Engineer: The target is dihydroneopterin triphosphate diphosphatase from Pseudomonadota: MNTSPLTPHPSFSYKRPESVLVVIYTRHGEVLRLRRRVPADFWQSVTGSLLDNETPRQAALREVREETGFLADHGLTDSGVVNRYPIHKAWRAKFAAGTMENVEHVFSWSLPAIDAVRLDPYEHTEYRWLPRDEAIAFASSRTDREAILKLVPEGVRGEG

The starting antibody Fv, numbered sequentially along each chain, is: VH: EVQLVQSGAEVKKPGESLKISCKGSGYSFTTFLMGWVRQMPGKGLEWMGDIYPYFNLIYYSEKFKVQVTISADKSISTAYLQWSSLKASDTAMYYCARSPSGSGRVYAYWGQGTLVTVSS VL: DIVMTQTPLSLSVTPGQPASISCRSSQSLEFEGFLTFLHWYLQKPGQSPQLLIYEASNRYEGVPDRFSGSGSGTDFTLKISRVEAEDVGVYYCMQIYAAPKTFGQGTKVEIK

Modelled complex:
């Protein structure tokens, strides 16, 4: 029995407890940072929950298109990294009853060079391309920071 | 060690300009958010705005957006708060503050404050 | 704007007794069920603010364990298990969930 605490209507649209994180970077070690509208000052990689009947790869492609406008998938790699973290009690109403953790699949998306980003303004207010070390410093979540550290090659020397 | 050192106290008259500074040391200045916070005499704390020096990207509280200019000089690791025409109501203590990360999720490091007194 | 309401605005505490400060926000400060954008600061007389508790419940480095934070959503509490003379000052909650970032009005804690 589902426990949907606030909705009088039947809902088939519970959030899946699976998501993707896509670290987007260039051959030169520049990493894409997206600034959320809320929370304030929250900089991230592309992220999002899987839709019904999506594979993690399908979700990664869709989320990248929606949040950046990038369409080519030649650089998309499944990193094999899977993060698991508990879903806070305050958010459990968005998930089917009995859901206790989220599973996050980590991908990278390699580009030959910096490209123009087409933001979804409901989600993000700004974007920046940063060198690897600055991108790590601007990562607002631990799993995003760890993903950049693991997946983005050390690139340009002499930048400090 | 991380340090934020602010310029000294100022006594000014209405209509004068002023630029106060906050110099950061012990960290990579450009990659960390720095904010400005006002405290009027006997009052609480008010967020004025933030700067990301790497981007020269500035976010203002709407209350302060037309009253002050926030800026930074990356070459000397210094952020600034500036008035073109001071008012008596600008009399306050002004703090700079820095997050422990570039994202700015919490102000963990604070300058000593700059007292600005505007009176005739 | 997110309004932060602290209660009480003033506390007079016998040394060694507990103190409790409430902070209520006009909207939830929770993101994705794991991040809480609520912080607590102490401003001692004549000093800059200092961080006590970050993300509702985590003590910042060097903060004594007599300080604790709790709460979620819109209701948050700072507790001092045994108030000491050095705890005198004004306590502020702050949200950074949405711009403009906002503080509560402050709670002045005194020893009586």
């Amino acid at each position: 029995m589902n426990t949907s605490p606030l909705t009088p209507h039947p809902s088939f649209s519970y959030k899946r407890p699976e998501s993707v994180l896509v670290v987007i970077y260039t051959r030169h070690g520049e990493v894409l940072r997206l600034r959320r509208r809320v929370p304030a000052d929250f900089w991230q990689s592309v992220t999002g929950s899987l839709l019904d009947n999506e594979t993690p790869r399908q979700a990664a492609l869709r989320e990248v298109r929606e949040e950046t406008g990038f369409l080519a998938d030649h650089g998309l790699t499944d990193s094999g990294v899977v993060n698991r973290y508990p879903i806070h009690k305050a958010w459990r109403a968005k998930f089917a009853a009995g859901t206790m953790e989220n599973v996050e699949h980590v991908f990278s998306w390699s580009l030959p060079a910096i490209d123009a980003v087409r933001l979804d303004p409901y989600e993000h207010t700004e974007y920046r391309w940063l060198p690897r070390d600055e991108a790590i410093a601007f990562a607002s979540s631990r799993t995003d920071r760890e993903a950049i550290l693991k997946l983005v090659p050390e690139g340009v020397r002499g930048e400090g | 060690e991380v340090q934020l050192v602010q310029s000294g106290a100022e006594v000014k008259k209405p209509g004068e300009s002023l630029k106060i500074s906050c110099k950061g040391s012990g960290y990579s200045f450009t990659t960390f958010l720095m904010g400005w916070v006002r405290q009027m005499p006997g009052k609480g704390l008010e967020w004025m705005g933030d700067i990301y020096p790497y981007f020269n990207l500035i976010y203002y509280s709407e209350k302060f957006k037309v009253q002050v200019t926030i800026s930074a000089d990356k070459s000397i690791s210094t952020a600034y708060l500036q008035w073109s025409s001071l008012k008596a109501s600008d009399t306050a203590m002004y703090y700079c503050a820095r997050s422990p990360s570039g994202s700015g999720r919490v102000y963990a490091y604070w300058g000593q404050g700059t007292l600005v007194t505007v009176s005739s | 704007d997110i309004v932060m309401t602290q209660t009480p605005l003033s506390l007079s505490v016998t040394p060694g007794q507990p103190a409790s400060i409430s902070c209520r926000s006009s909207q939830s400060l929770e993101f994705e069920g794991f991040l809480t954008f609520l912080h607590w600061y102490l401003q001692k007389p004549g000093q800059s603010p200092q961080l006590l508790i970050y993300e509702a419940s985590n003590r910042y480095e060097g903060v004594p364990d007599r300080f604790s934070g709790s709460g979620s959503g819109t209701d948050f509490t700072l507790k001092i298990s045994r108030v000491e003379a050095e705890d005198v000052g004004v306590y502020y909650c702050m949200q950074i969930y949405a711009a403009p970032k906002t503080f509560g009005q402050g709670t002045k804690v005194e020893i009586k």

Analyst: All the structures and binding effects discussed here are computed predictions, not measurements.

Engineer: What does heavy F55D + light F37I do?

Analyst: It is predicted to diminish binding sharply, so the starting design remains the incumbent. Heavy F55 lies against target W43, R128, L130 and F138, and light F37 against target P39 and F42. The mutant cannot be placed reliably. Putting a charge on a largely hydrophobic patch and removing a second ring could both hurt.

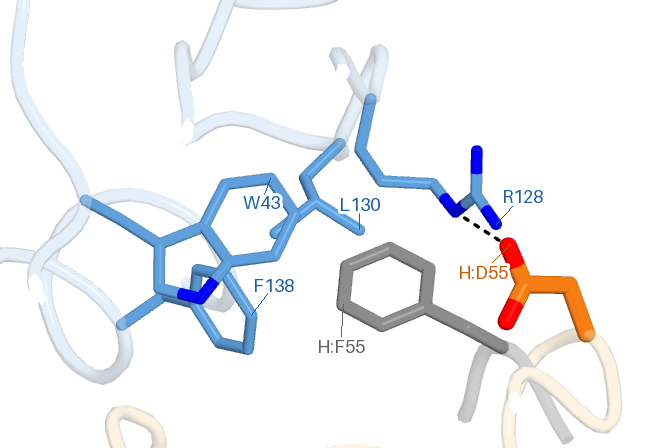
Heavy F55D is shown by target W43, R128, L130 and F138, with the old side chain gray, the new one orange and target residues blue. The close-ups each come from a single predicted structure, whose polar contacts are dashed; some don't hold up in repeat predictions, and the text doesn't count them.

Engineer: How about heavy L33T+L57Q?

Analyst: Predicted binding diminishes, and the pair is dropped. Heavy L33 only grazes target D41, while heavy L57 rests on target W43 and R128. Polar glutamine may suit that tryptophan less than leucine does, but there is no dependable model of the new complex.

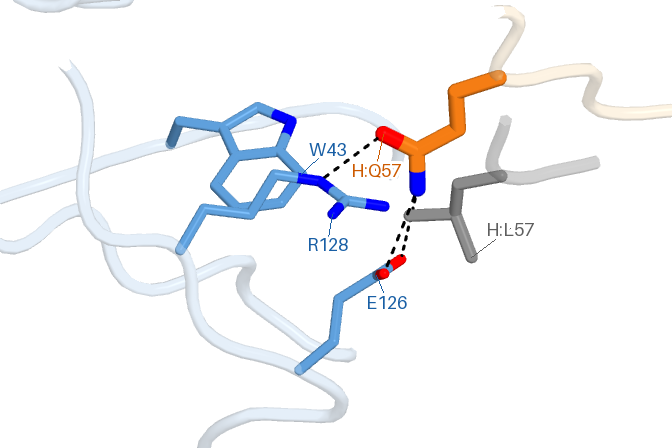
Heavy L57Q appears beside target W43, E126 and R128.

Engineer: And light F34H+Y97F?

Analyst: This design is predicted to boost binding and becomes the incumbent. Light H34 keeps the contact with target Y85 and adds a backbone hydrogen bond to target H88, which also gains bonds from light E30 and T36. Light F97, like the tyrosine, sits against target V38 and P39 and bonds to A40 through the backbone, so the hydroxyl looks dispensable. The new bonds may explain the gain, though neither mutation can be credited alone.

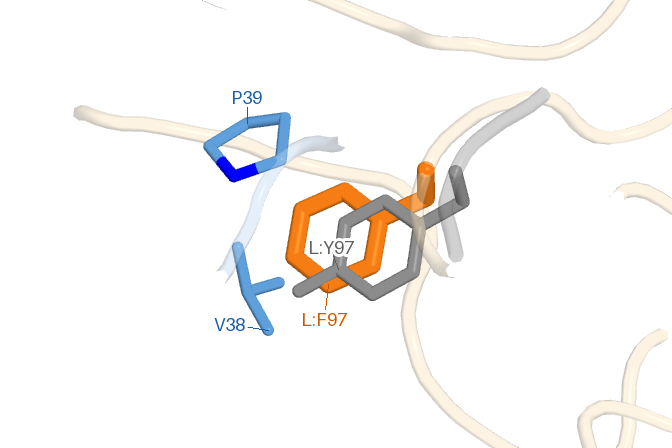
Light Y97F is drawn with target V38 and P39.

Engineer: What happens with heavy R105T?

Analyst: Predicted binding is essentially unchanged, and the incumbent stays. The arginine touches target F42 and hydrogen-bonds to the S140 backbone, whereas threonine merely brushes S140. Heavy L57 picks up a contact with target R128, so the losses may be minor or offset.

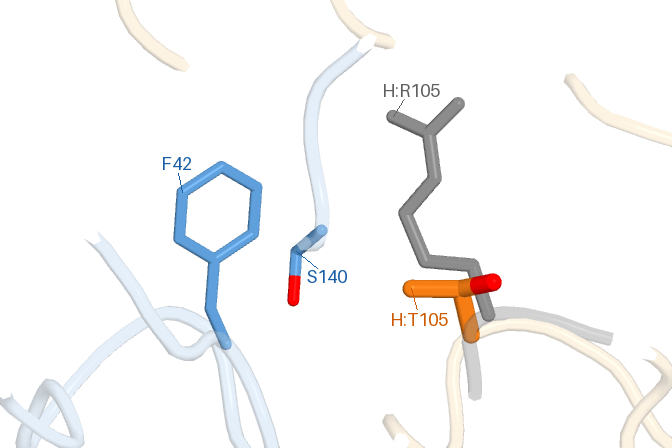
Heavy R105T is shown near target F42 and S140.

Engineer: What about heavy Y52N?

Analyst: It makes little difference to predicted binding and is not kept. The tyrosine meets target D41 and F138 and hydrogen-bonds to W43, while asparagine hardly reaches F138. The contacts don't explain why that loss costs so little.

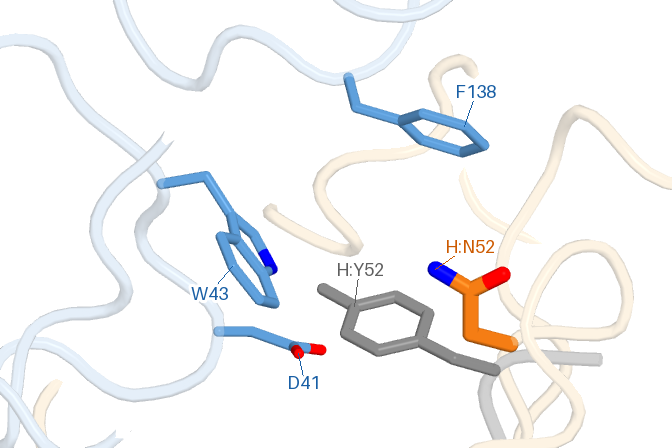
Target D41, W43 and F138 are drawn around heavy Y52N.

Engineer: And heavy Y52R, at the same position?

Analyst: Arginine is predicted to boost binding and is carried forward. It gives up the bond to target W43, still touches F138 and forms a salt bridge with D41. Target D41 also loses its salt bridge to light K101 and its close approach to the like-charged heavy D50. Since neutral tyrosine and asparagine fare alike, the positive charge probably makes the difference.

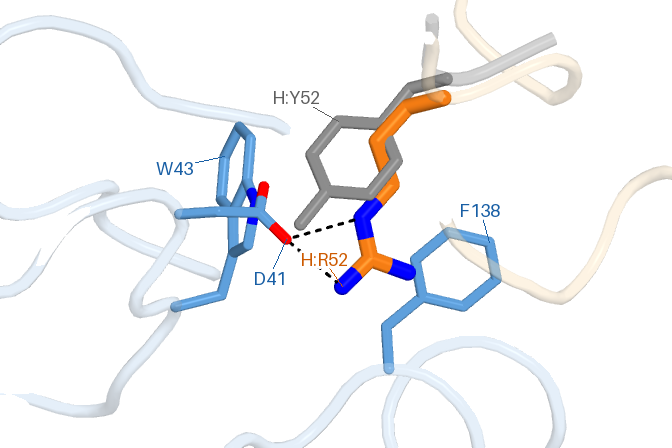
Heavy Y52R appears with target D41, W43 and F138.

Engineer: How does light F31Q+F97W fare?

Analyst: Binding is predicted to diminish greatly, so both phenylalanines stay. Light F31 nestles against target R36, P39 and F42, and light F97 against target V38 and P39. No trustworthy placement emerges for the mutant. Glutamine may sacrifice aromatic packing, or tryptophan may be too bulky.

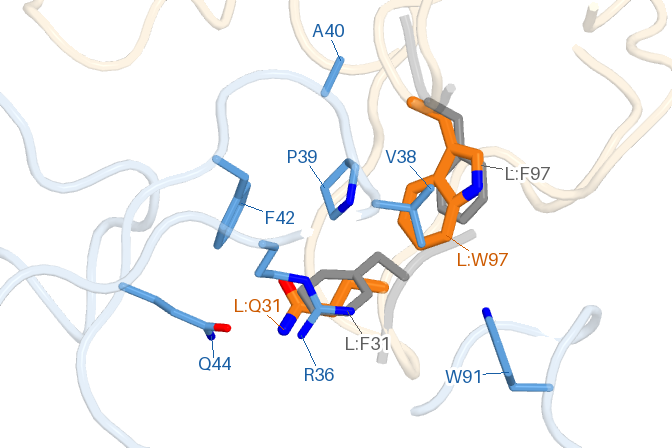
Light F31Q+F97W is shown with target residues including R36, V38, P39, A40 and F42.

Engineer: What comes of heavy G102P?

Analyst: A boost in binding is predicted, making this the incumbent. Glycine scarcely touches target A137, but proline presses against both A137 and F138. Its ring probably fills unused space and may stiffen CDR-H3. Elsewhere, heavy F55 gains a backbone hydrogen bond to target R128, heavy Y59 switches its hydrogen bond from target E126 to D41, and heavy L33 loses contact with that aspartate.

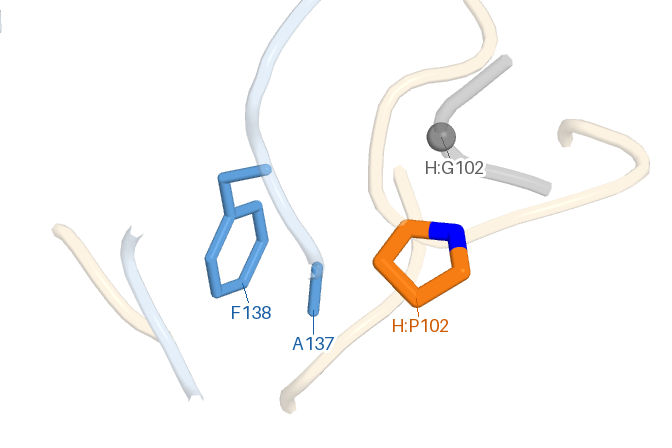
Heavy G102P is shown by target A137 and F138, with the old binder overlaid on the new pose.

Engineer: What about heavy Y54G + light G33Y?

Analyst: Together they are predicted to diminish binding, and neither is retained. Heavy Y54 leans on target E134 and F138, whereas glycine makes no lasting contact. Light Y33 preserves the backbone bond with target H88, hydrogen-bonds to S49 and reaches I87, W91, F95 and N102. Neighbouring contacts reshuffle, with heavy F55 trading packing on target R128 for E134. Losing the heavy-chain ring may outweigh the gains, or the light-chain loop may need glycine's flexibility.

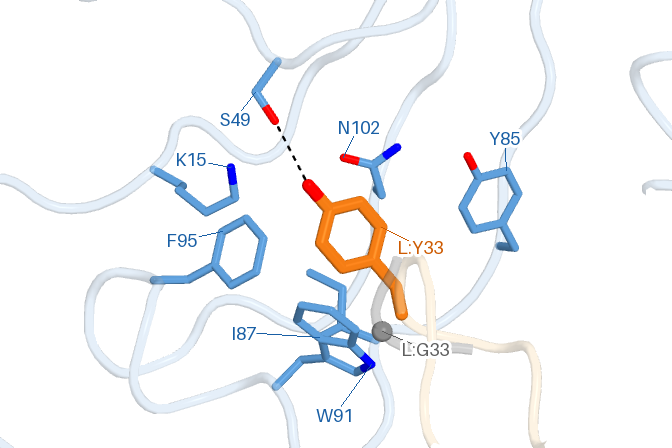
Light G33Y is drawn among target residues including S49, I87, W91, F95 and N102.

Engineer: And heavy S103F + light E30I?

Analyst: The pair diminishes predicted binding, so the incumbent holds. Heavy S103 touches target F138 and hydrogen-bonds to the backbone of A137 and A139. Phenylalanine contacts target F138, A139 and R145 but makes neither bond. Likewise, light I30 stays against target H88 and W91 without glutamate's bond to H88. Heavy F55 and Y59 lose hydrogen bonds too. Added hydrophobic surface seems a poor exchange for these polar interactions.

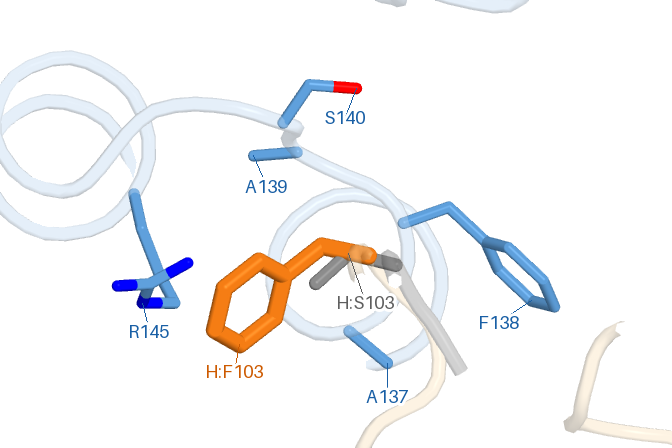
Heavy S103F appears beside target A137, F138, A139, S140 and R145.

Engineer: What does heavy T31Y+R105T do?

Analyst: It is predicted to boost binding, and both mutations enter the incumbent. Where heavy T31 only skims target F138, tyrosine lies against it and hydrogen-bonds to E134. Heavy R105, in the preceding incumbent, touches target D41 and bonds to the A40 backbone; threonine keeps just the D41 contact. Heavy Y59 also loses its bond to target D41. The tyrosine is the likelier contributor, since heavy R105T alone is neutral, but that comparison comes from an earlier design.

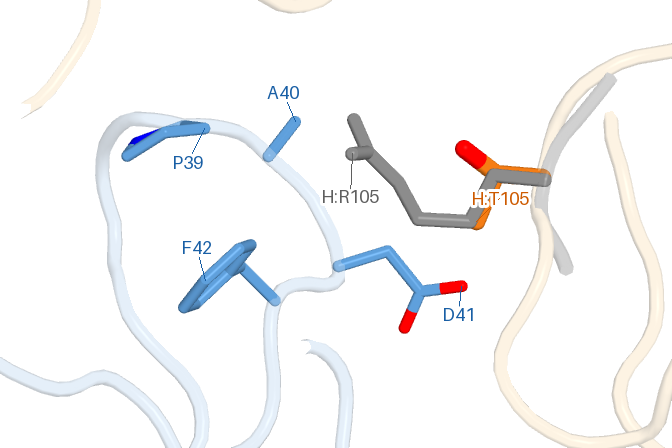
Heavy R105T is shown with target P39, A40, D41 and F42.

Engineer: How about light E32G?

Analyst: Predicted binding holds level, and the mutation is set aside. The glutamate makes only glancing contact with target T47, Y85 and W91, and glycine still grazes the latter two. That side chain apparently contributes little.

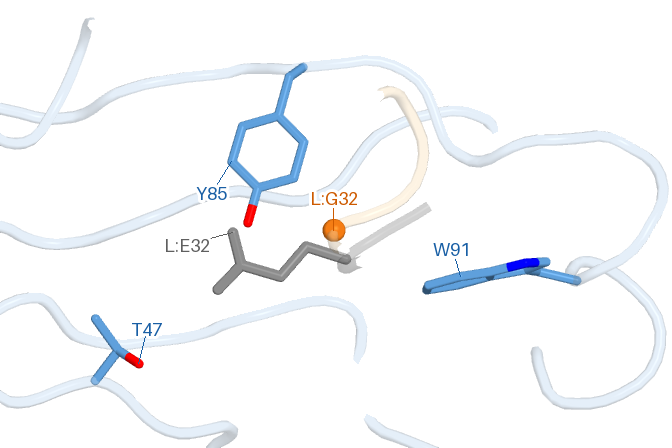
Light E32G is drawn near target T47, Y85 and W91.

Engineer: And light F31W?

Analyst: No appreciable change in binding is predicted, so phenylalanine stays. Tryptophan keeps the contacts with target R36, P39 and F42 and extends to W91, but light E30 loses its own contact with that residue. The two effects may cancel.

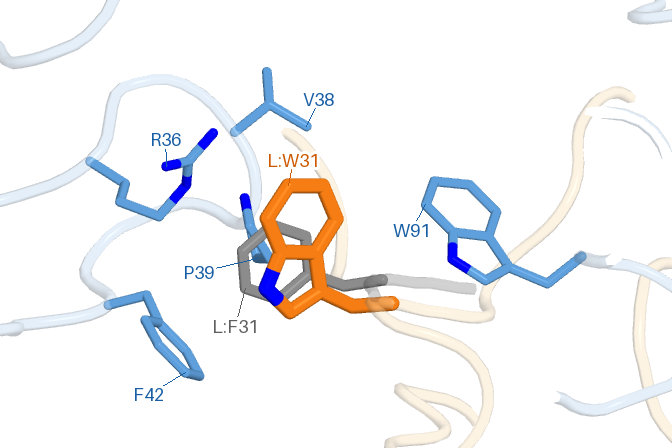
Light F31W appears with target R36, V38, P39, F42 and W91.

Engineer: What happens with heavy L57H + light E32G?

Analyst: This design is predicted to diminish binding and is not adopted. Heavy L57 touches target W43 and E126, whereas histidine retains only E126. Light G32 again loses just a faint contact with target T47. Heavy Y54 also leaves target L130, while heavy Y59 and S103 lose hydrogen bonds to target R35 and A137, respectively. Because light E32G alone is neutral in this same incumbent, histidine is the probable cause.

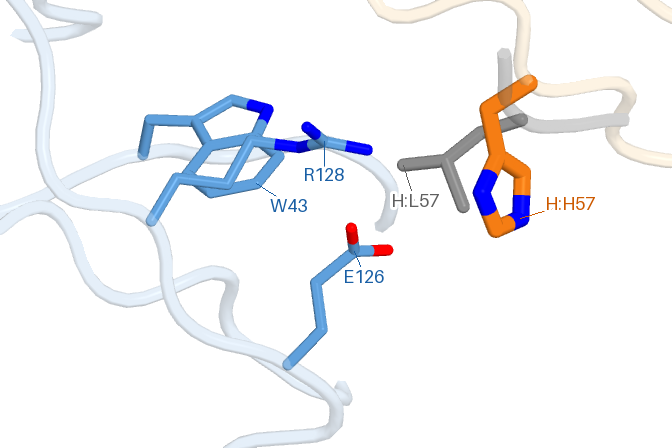
Heavy L57H is shown beside target W43, E126 and R128.

Engineer: Which design is best overall?

Analyst: The incumbent, carrying heavy T31Y+Y52R+G102P+R105T and light F34H+Y97F, is predicted to boost binding greatly over the start, and its interface is modelled with confidence. Its sequence is: VH: EVQLVQSGAEVKKPGESLKISCKGSGYSFTYFLMGWVRQMPGKGLEWMGDIRPYFNLIYYSEKFKVQVTISADKSISTAYLQWSSLKASDTAMYYCARSPSPSGTVYAYWGQGTLVTVSS VL: DIVMTQTPLSLSVTPGQPASISCRSSQSLEFEGHLTFLHWYLQKPGQSPQLLIYEASNRYEGVPDRFSGSGSGTDFTLKISRVEAEDVGVYYCMQIFAAPKTFGQGTKVEIK

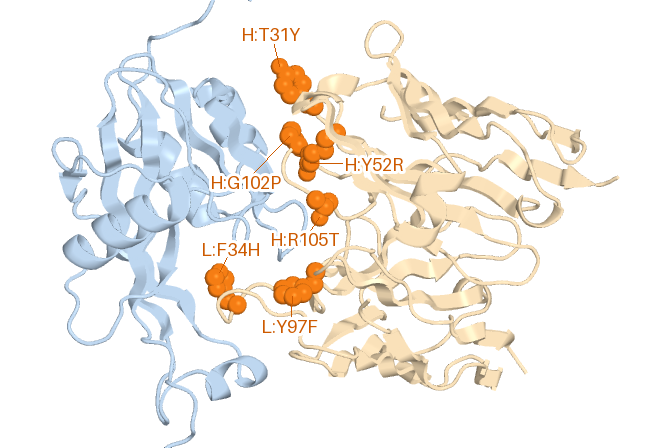
The whole final complex shows the target in pale blue and the binder in pale orange, with side chains that differ from the start as orange spheres.

Engineer: So what does this target want from a binder?

Analyst: The predictions favor hydrophobic cover over target W43, L130 and F138, supplied by aromatic rings at heavy 31, 54 and 55, leucine at heavy 57 and proline at heavy 102. They also favor arginine at heavy 52, facing target D41, and a small polar serine at heavy 103, bonding to the target backbone.

On the light chain, they favor aromatic rings at 31, 37 and 97 around the target loop bearing V38, P39 and F42, with hydrogen bonds to target H88 from light E30 and the backbone of light G33 and H34. Light 32 and heavy 105 look tolerant.

They argue against putting polar residues at heavy 57, stripping rings from the hydrophobic patches, and trading hydrogen bonds for bulk, although those warnings rest on paired mutations.